User: What surface does this nanobody cover on its target, a ribbon-helix-helix CopG domain-containing protein?

Target: MAGSVLPIRLDPVLKKRLTAKAKAEGRSVSEQVRYYALLAMIAEENPELPLSMIQDILEGDEQAKQGLLEPYPWGVL

Starting binder: QVQLVETGGGLVQPGGSLRLSCTASGFISEYLLLTWYRQAPGKQRELVAVILSGGGGTNYTDSVRGRFTISRDNTKNMVYLQMNSLKPEDTAVYYCNVSKSGSWGQGTQVTVSS

Computed backbone of the complex, before any changes:
């Protein structure tokens, strides 16, 4: 299933903190917001799971997807 | 409230394999994380494996890492647990789960005879 765009309006302080965190983690701001949203929702839905386990799953998935995105697909627009 | 049905359990010798399946009354793609738990007699239910419904991220409890593989097929609405190199300590009722609501199926019994 392809992703979609959901524009959101963020409080300026929250946006600044997300931008700083994204830079520290090597993510775009959009990737950081998605990471936090997934982490929070999964943790809320699975309160018995250690937060570190959820973080590992999400970070591993990002690394796999980054591998697909990192090589620029020559000849593909 | 989602209904969960686990199948594929049985009696197997140590070193054997089983593949568990789980179906849900709703679409598993509507949940973020799909899980397998197990409960041995007299013990609390414990996490076995987890998988993202939209992606490839997985994780496992240490006792099954390298022996069990969780997978899913969103188009068939199925979650799977491939269990290899089974040991007597894997004997338990296995449950899948898709919701924080604590909705559980009847589970499927896995018995590894020693």
């Amino acid at each position: 299933m392809a992703g979609s765009v959901l524009p959101i309006r963020l409080d300026p302080v929250l946006k600044k903190r997300l931008t700083a965190k994204a830079k520290a983690e090597g993510r775009s701001v959009s990737e950081q917001v998605r990471y936090y949203a997934l982490l929070a929702m999964i943790a809320e839905e699975n309160p018995e799971l250690p937060l570190s386990m959820i973080q590992d799953i999400l970070e591993g998935d990002e690394q796999a997807k980054q591998g697909l995105l990192e090589p620029y697909p020559w000849g593909v627009l | 409230q989602v209904q969960l049905v686990e199948t594929g359990g049985g009696l197997v010798q140590p070193g054997g394999s089983l593949r568990l399946s789980c179906t849900a009354s709703g679409f598993i793609s509507e949940y973020l994380l799909l899980t397998w738990y197990r409960q041995a007699p007299g013990k609390q239910r414990e996490l076995v494996a987890v998988i993202l419904s939209g992606g490839g991220g997985t994780n496992y409890t240490d006792s099954v890492r390298g022996r069990f593989t969780i997978s899913r097929d969103n188009t068939k609405n199925m979650v799977y647990l491939q269990m290899n190199s089974l040991k007597p300590e894997d004997t338990a009722v296995y449950y899948c789960n898709v919701s924080k609501s604590g909705s559980w199926g009847q589970g499927t019994q896995v018995t590894v005879s020693s």

Advisor: It covers two helical stretches and the loop between them, where hydrophobic side chains lie among acidic ones. Every structure and outcome here is a computed prediction, with no laboratory measurement behind it. Numbering is sequential along each chain, without an antibody scheme.

User: The binder's Ile28, in CDR1, has no steady target contact. Does leucine in its place reduce affinity?

Advisor: No, it raises predicted affinity, and this variant becomes the reference for comparison and further substitutions. Leu28 makes no steady contact either, but the pose shifts. Binder Tyr31 meets target Leu38, binder Leu33 meets target Asn46 and Ile57, and binder Leu32 leaves target Met41 and Ile42. The effect is presumably indirect.

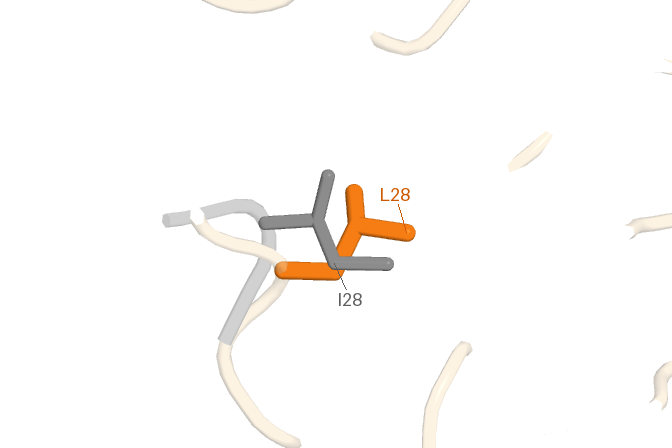
Leucine (orange) replaces binder Ile28 (gray), with no target residue, otherwise blue, near enough to draw. These views use one predicted model apiece and draw its polar contacts as dashes; only those that persist from model to model count as bonds in the text.

User: Binder Gly56, in CDR2, grazes target Gly60, Asp61 and Ala64. Is threonine in its place likely to make the binder stickier?

Advisor: No, it is predicted to be less sticky. Thr56 forms a backbone hydrogen bond to target Asp61, but the loop may need glycine's flexibility.

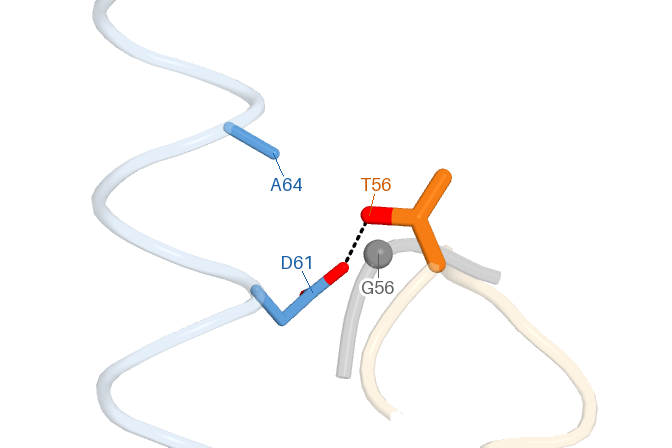
Threonine in place of binder Gly56, beside target Asp61 and Ala64.

User: Binder Tyr31, in CDR1, hydrogen-bonds to target Arg34 and rests against Leu38. Does arginine in its place reduce binding?

Advisor: Yes, modelled binding falls. In a shifted pose, Arg31 hydrogen-bonds to target Asn46 and the Glu45 backbone, which may not repay the lost aromatic packing.

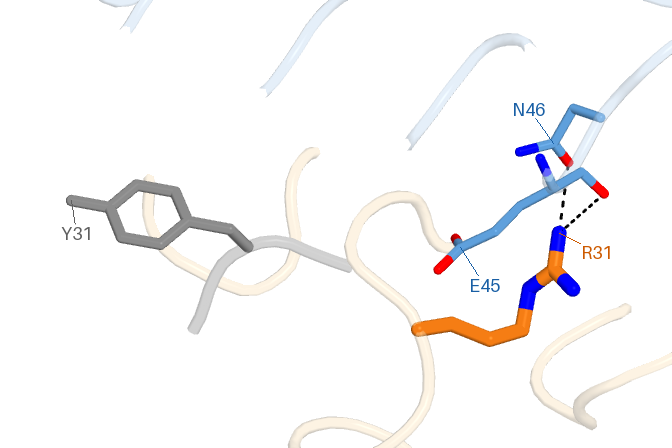
Arginine in place of binder Tyr31, near target Glu45 and Asn46, with the old binder overlaid on the new pose.

User: In CDR2, Leu52 contacts target Ile57 and Asp61, while binder Thr58 brushes that isoleucine. Do phenylalanine in place of Leu52 and arginine in place of Thr58 reduce affinity?

Advisor: Yes, predicted affinity drops sharply. Phe52 adds target Leu38, Ile42 and Leu58 to its partners, while Arg58 stays marginal. The ring may be too bulky, but neither substitution can be blamed alone.

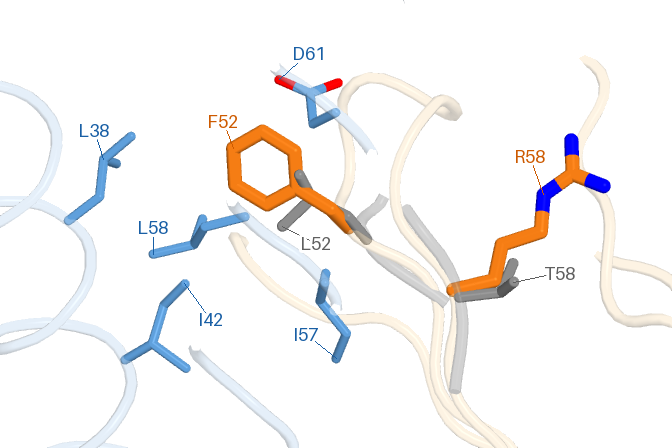
Phenylalanine and arginine in place of binder Leu52 and Thr58, with target Leu38, Ile42, Ile57, Leu58 and Asp61.

User: Is phenylalanine in place of that lightly engaged Thr58 likely to make the binder stickier?

Advisor: No, predicted binding is about unchanged, so the reference stays. Phe58 reaches target Val76, a contact that apparently adds little.

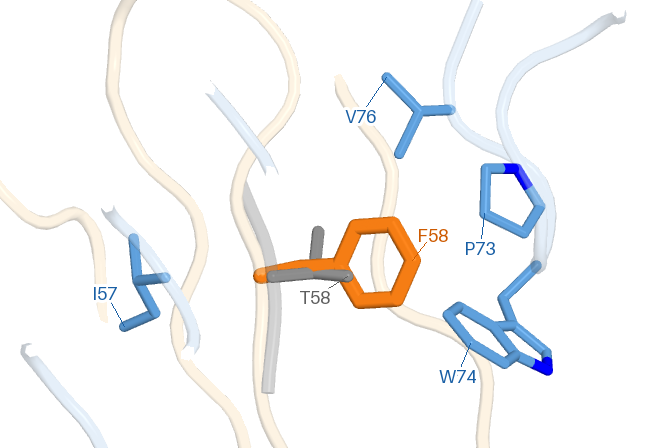
Phenylalanine in place of binder Thr58, with target Ile57, Pro73, Trp74 and Val76.

User: Binder Leu33, in CDR1, sits against target Ile42, Asn46 and Ile57. Does methionine in its place reduce binding?

Advisor: Yes, computed binding falls greatly. Met33 keeps both isoleucines but loses Asn46, and hydrogen bonds vanish from binder Tyr37 to target Glu48 and from binder Asn59 to the target's Met53 backbone. A longer, flexible chain may fit poorly here.

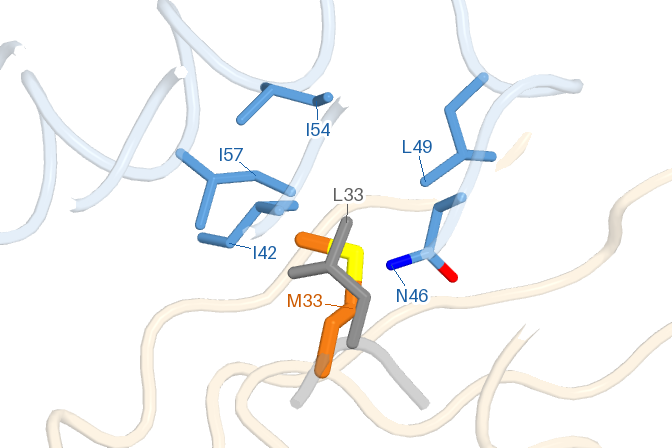
Methionine in place of binder Leu33, among target Ile42, Asn46, Leu49, Ile54 and Ile57.

User: Does alanine in place of the same Leu33 reduce the binder's affinity?

Advisor: Yes, it lowers predicted affinity. Ala33 makes a backbone hydrogen bond to target Asn46, but loses leucine's packing as the pose shifts. A methyl group is probably too small to cover this hydrophobic patch.

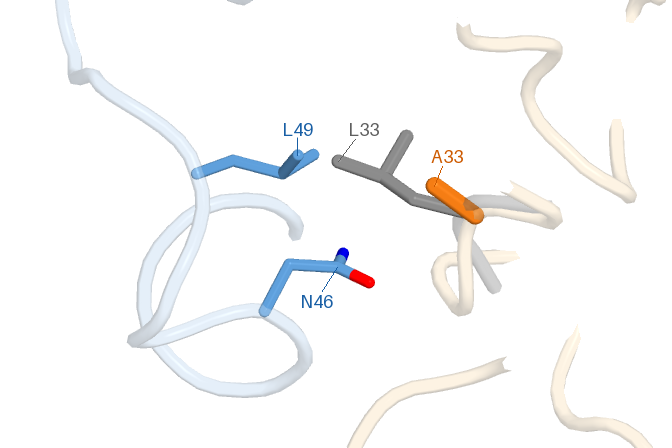
Alanine in place of binder Leu33, near target Asn46 and Leu49, with the old binder overlaid on the new pose.

User: Is glycine in place of Leu33 likely to make the binder stickier?

Advisor: No, it is expected to be far less sticky. The pose again shifts, and Gly33 offers only the backbone bond to target Asn46. Removing the side chain plausibly both uncovers the patch and loosens CDR1.

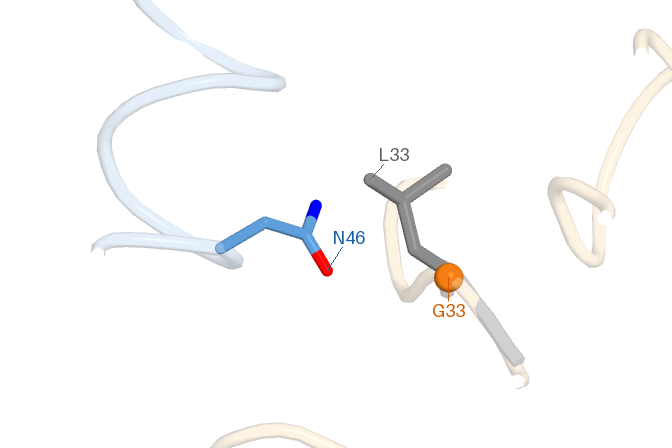
Glycine in place of binder Leu33, near target Asn46, with the old binder overlaid on the new pose.

User: In CDR2, Val50 leans on target Ile57, and binder Gly57 skims target Ile57, Gly60 and Asp61. Do lysine in place of Val50 and serine in place of Gly57 reduce binding?

Advisor: Yes, predicted binding is much weaker. The binder cannot be placed reliably, so contacts offer no explanation. A charge against isoleucine could be costly, but serine may also contribute.

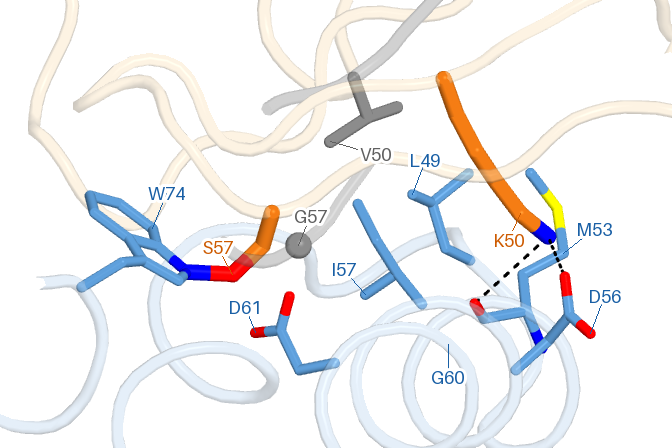
Lysine and serine in place of binder Val50 and Gly57, with target residues including Met53, Ile57 and Asp61.

User: Does aspartate in place of binder Gly56, which lightly touches target Gly60, Asp61 and Ala64, reduce affinity?

Advisor: Yes, modelled affinity declines. Asp56 makes a backbone hydrogen bond to target Asp61, while binder Tyr31 and Leu33 lose packing. Charge repulsion is possible, but neutral threonine also hurts, suggesting that losing glycine matters.

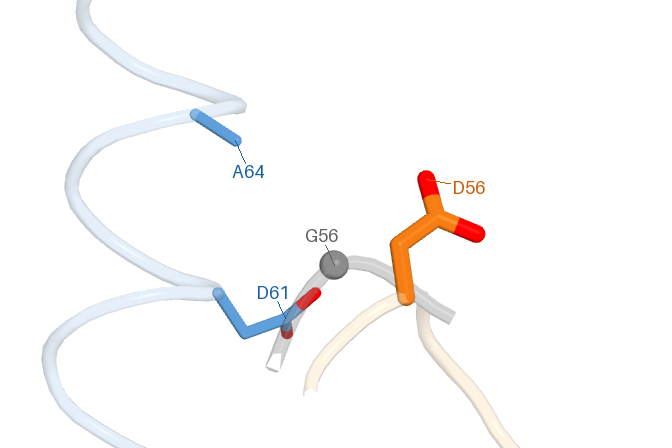
Aspartate in place of binder Gly56, beside target Asp61 and Ala64.

User: Binder Leu33 contacts target Ile42, Asn46 and Ile57, whereas binder Gly57 only skims the surface. Are threonine in place of Leu33 and arginine in place of Gly57 likely to make the binder stickier?

Advisor: No, the pair is predicted to be less sticky. In a shifted pose, Thr33 touches target Ile42 and hydrogen-bonds to Asn46. Arg57 lies along target Ile57, Gly60, Asp61 and Leu69, bonding to the Gly60 backbone. Binder Tyr37 and Asn59 lose hydrogen bonds, which may outweigh these gains, though the substitutions' effects cannot be separated.

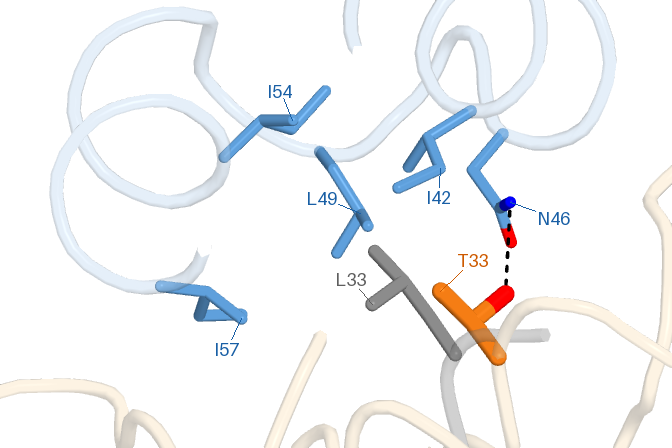
Threonine in place of binder Leu33, among target Ile42, Asn46, Leu49, Ile54 and Ile57.

User: Binder Gly54, in CDR2, has no lasting target contact. Does threonine in its place reduce binding?

Advisor: Yes, it reduces computed binding. Thr54 has no lasting contact either, yet binder Leu33 loses target Ile42 and Asn46. An altered loop shape might be responsible.

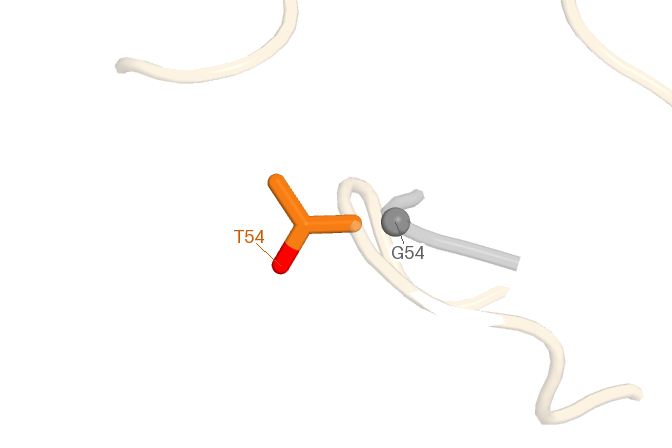
Threonine in place of binder Gly54, with no target residue close enough to draw.

User: Does valine in place of binder Leu33, which rests on target Ile42, Asn46 and Ile57, reduce affinity?

Advisor: No, it raises predicted affinity, and this variant becomes the reference. Val33 touches only target Ile42. Binder Tyr31 leaves target Leu38, binder Leu32 regains target Met41 and Ile42, and binder Lys100 forms a backbone-to-backbone hydrogen bond with target Glu45. The methionine variant shows those changes too, so they cannot be the whole reason. Valine may supply enough hydrophobic bulk without crowding.

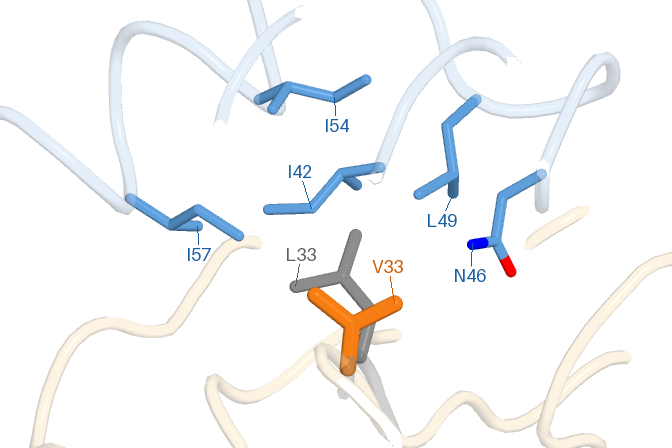
Valine in place of binder Leu33, among target Ile42, Asn46, Leu49, Ile54 and Ile57.

User: Binder Thr58 brushes target Ile57, and Gly102 in CDR3 has no steady contact. Are serine in place of Thr58 and asparagine in place of Gly102 likely to make the binder stickier?

Advisor: Yes, it is predicted to be stickier, and both join the reference. Ser58 still only brushes target Ile57, Asn102 finds no steady partner, and binder Asn59 loses its hydrogen bond to the target's Met53 backbone. The contacts do not explain the gain, and neither substitution can take sole credit.

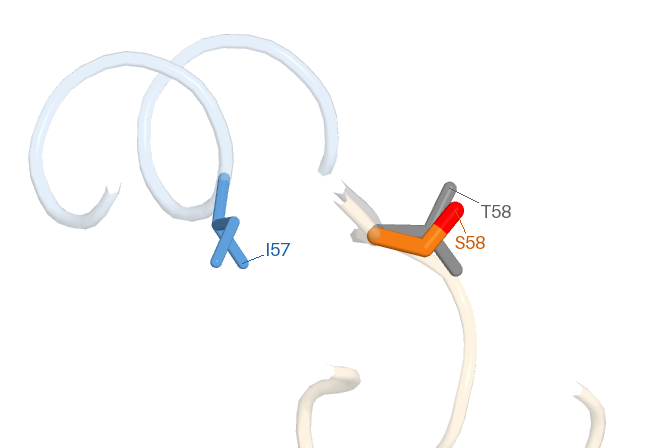
Serine in place of binder Thr58, beside target Ile57.

User: Binder Leu52 contacts target Ile57 and Asp61. Binder Lys100 rests on target Glu45 and Pro47, besides making its backbone bond. Do isoleucine in place of Leu52 and arginine in place of Lys100 reduce binding?

Advisor: Yes, modelled binding weakens. Ile52 retains only target Asp61, Arg100 retains only the packing against target Glu45, and binder Leu32 leaves target Met41 and Ile42. These losses probably matter, but either substitution could cause them.

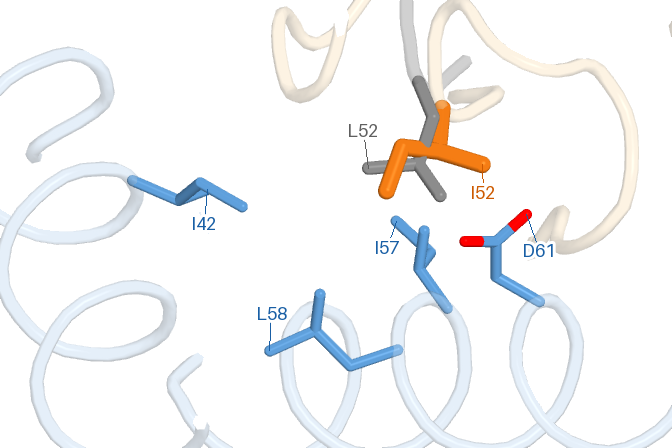
Isoleucine in place of binder Leu52, with target Ile42, Ile57, Leu58 and Asp61.

User: Binder Val50, in CDR2, now lies against target Leu49 and Ile57. Does tryptophan in its place reduce the binder's affinity?

Advisor: Yes, predicted affinity falls steeply. The binder adopts a different pose, in which Trp50 presses against target Met53 and Ile57 and hydrogen-bonds to the Met53 backbone. The large ring probably cannot fit where valine sits, forcing the interface to rearrange.

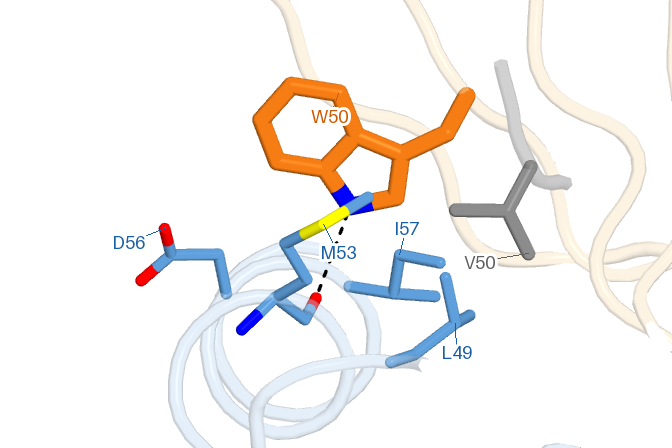
Tryptophan in place of binder Val50, with target Leu49, Met53, Asp56 and Ile57.

User: Back to binder Leu52, which contacts target Ile57 and Asp61. Is isoleucine in its place, with no other substitution, likely to make the binder stickier?

Advisor: No, it is predicted to be less sticky even with this change alone. Ile52 again loses target Ile57, and the binder's Leu32 packing and Lys100 backbone bond disappear, although binder Tyr31 gains target Arg34, Leu38 and Lys65. Branching nearer the backbone may suit this target helix less well.

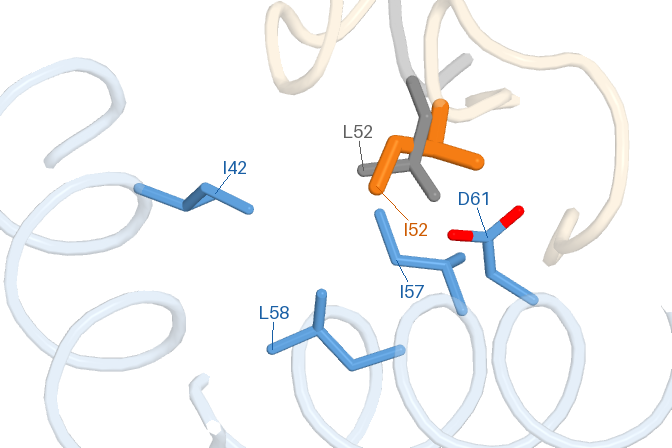
Isoleucine in place of binder Leu52, near target Ile42, Ile57, Leu58 and Asp61.

User: Which design comes out best overall?

Advisor: The variant with leucine in place of Ile28, valine in place of Leu33, serine in place of Thr58 and asparagine in place of Gly102. It is predicted to bind far better than the starting design, with moderate confidence in its modelled interface.

Final binder: QVQLVETGGGLVQPGGSLRLSCTASGFLSEYLVLTWYRQAPGKQRELVAVILSGGGGSNYTDSVRGRFTISRDNTKNMVYLQMNSLKPEDTAVYYCNVSKSNSWGQGTQVTVSS

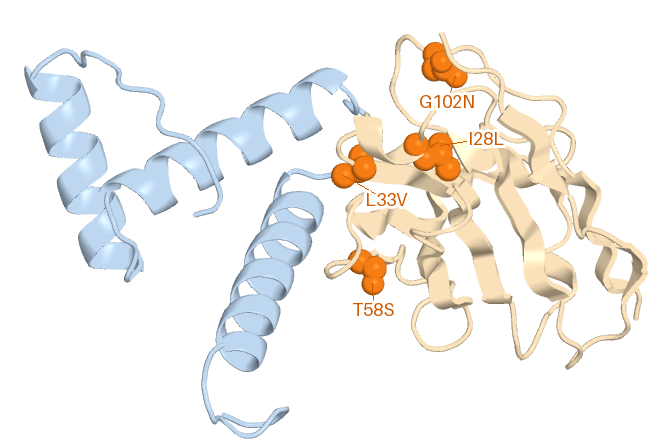
The whole final complex, with the target pale blue, the binder pale orange and the side chains that differ from the start as orange spheres.

User: What does this target want from a binder?

Advisor: The predictions favor moderately sized aliphatic side chains over the target's hydrophobic patch. Binder Leu32 and Val33 cover target Ile42, with Leu32 also reaching Met41. Binder Leu47, Val50 and Leu52 together cover target Leu49, Met53, Ile57 and Asp61. Around them, binder Tyr37 meets target Glu48, binder Asn59 meets target Met53, and binder Lys100 rests on target Glu45 and Pro47, pairing its backbone with that of Glu45.

Fit appears to matter more than added contacts. Of the binder residues tried, the predictions favor valine at 33 and 50, leucine at 52, and glycine at 54 and 56. Leucine at 28 helps without a steady target contact, and position 58 tolerates some variety. They disfavor methionine, alanine or glycine at 33, tryptophan at 50, isoleucine at 52 and arginine at 31. Variants that add a positive charge all fare worse despite the acidic surface, though most carry a second substitution that could share the blame.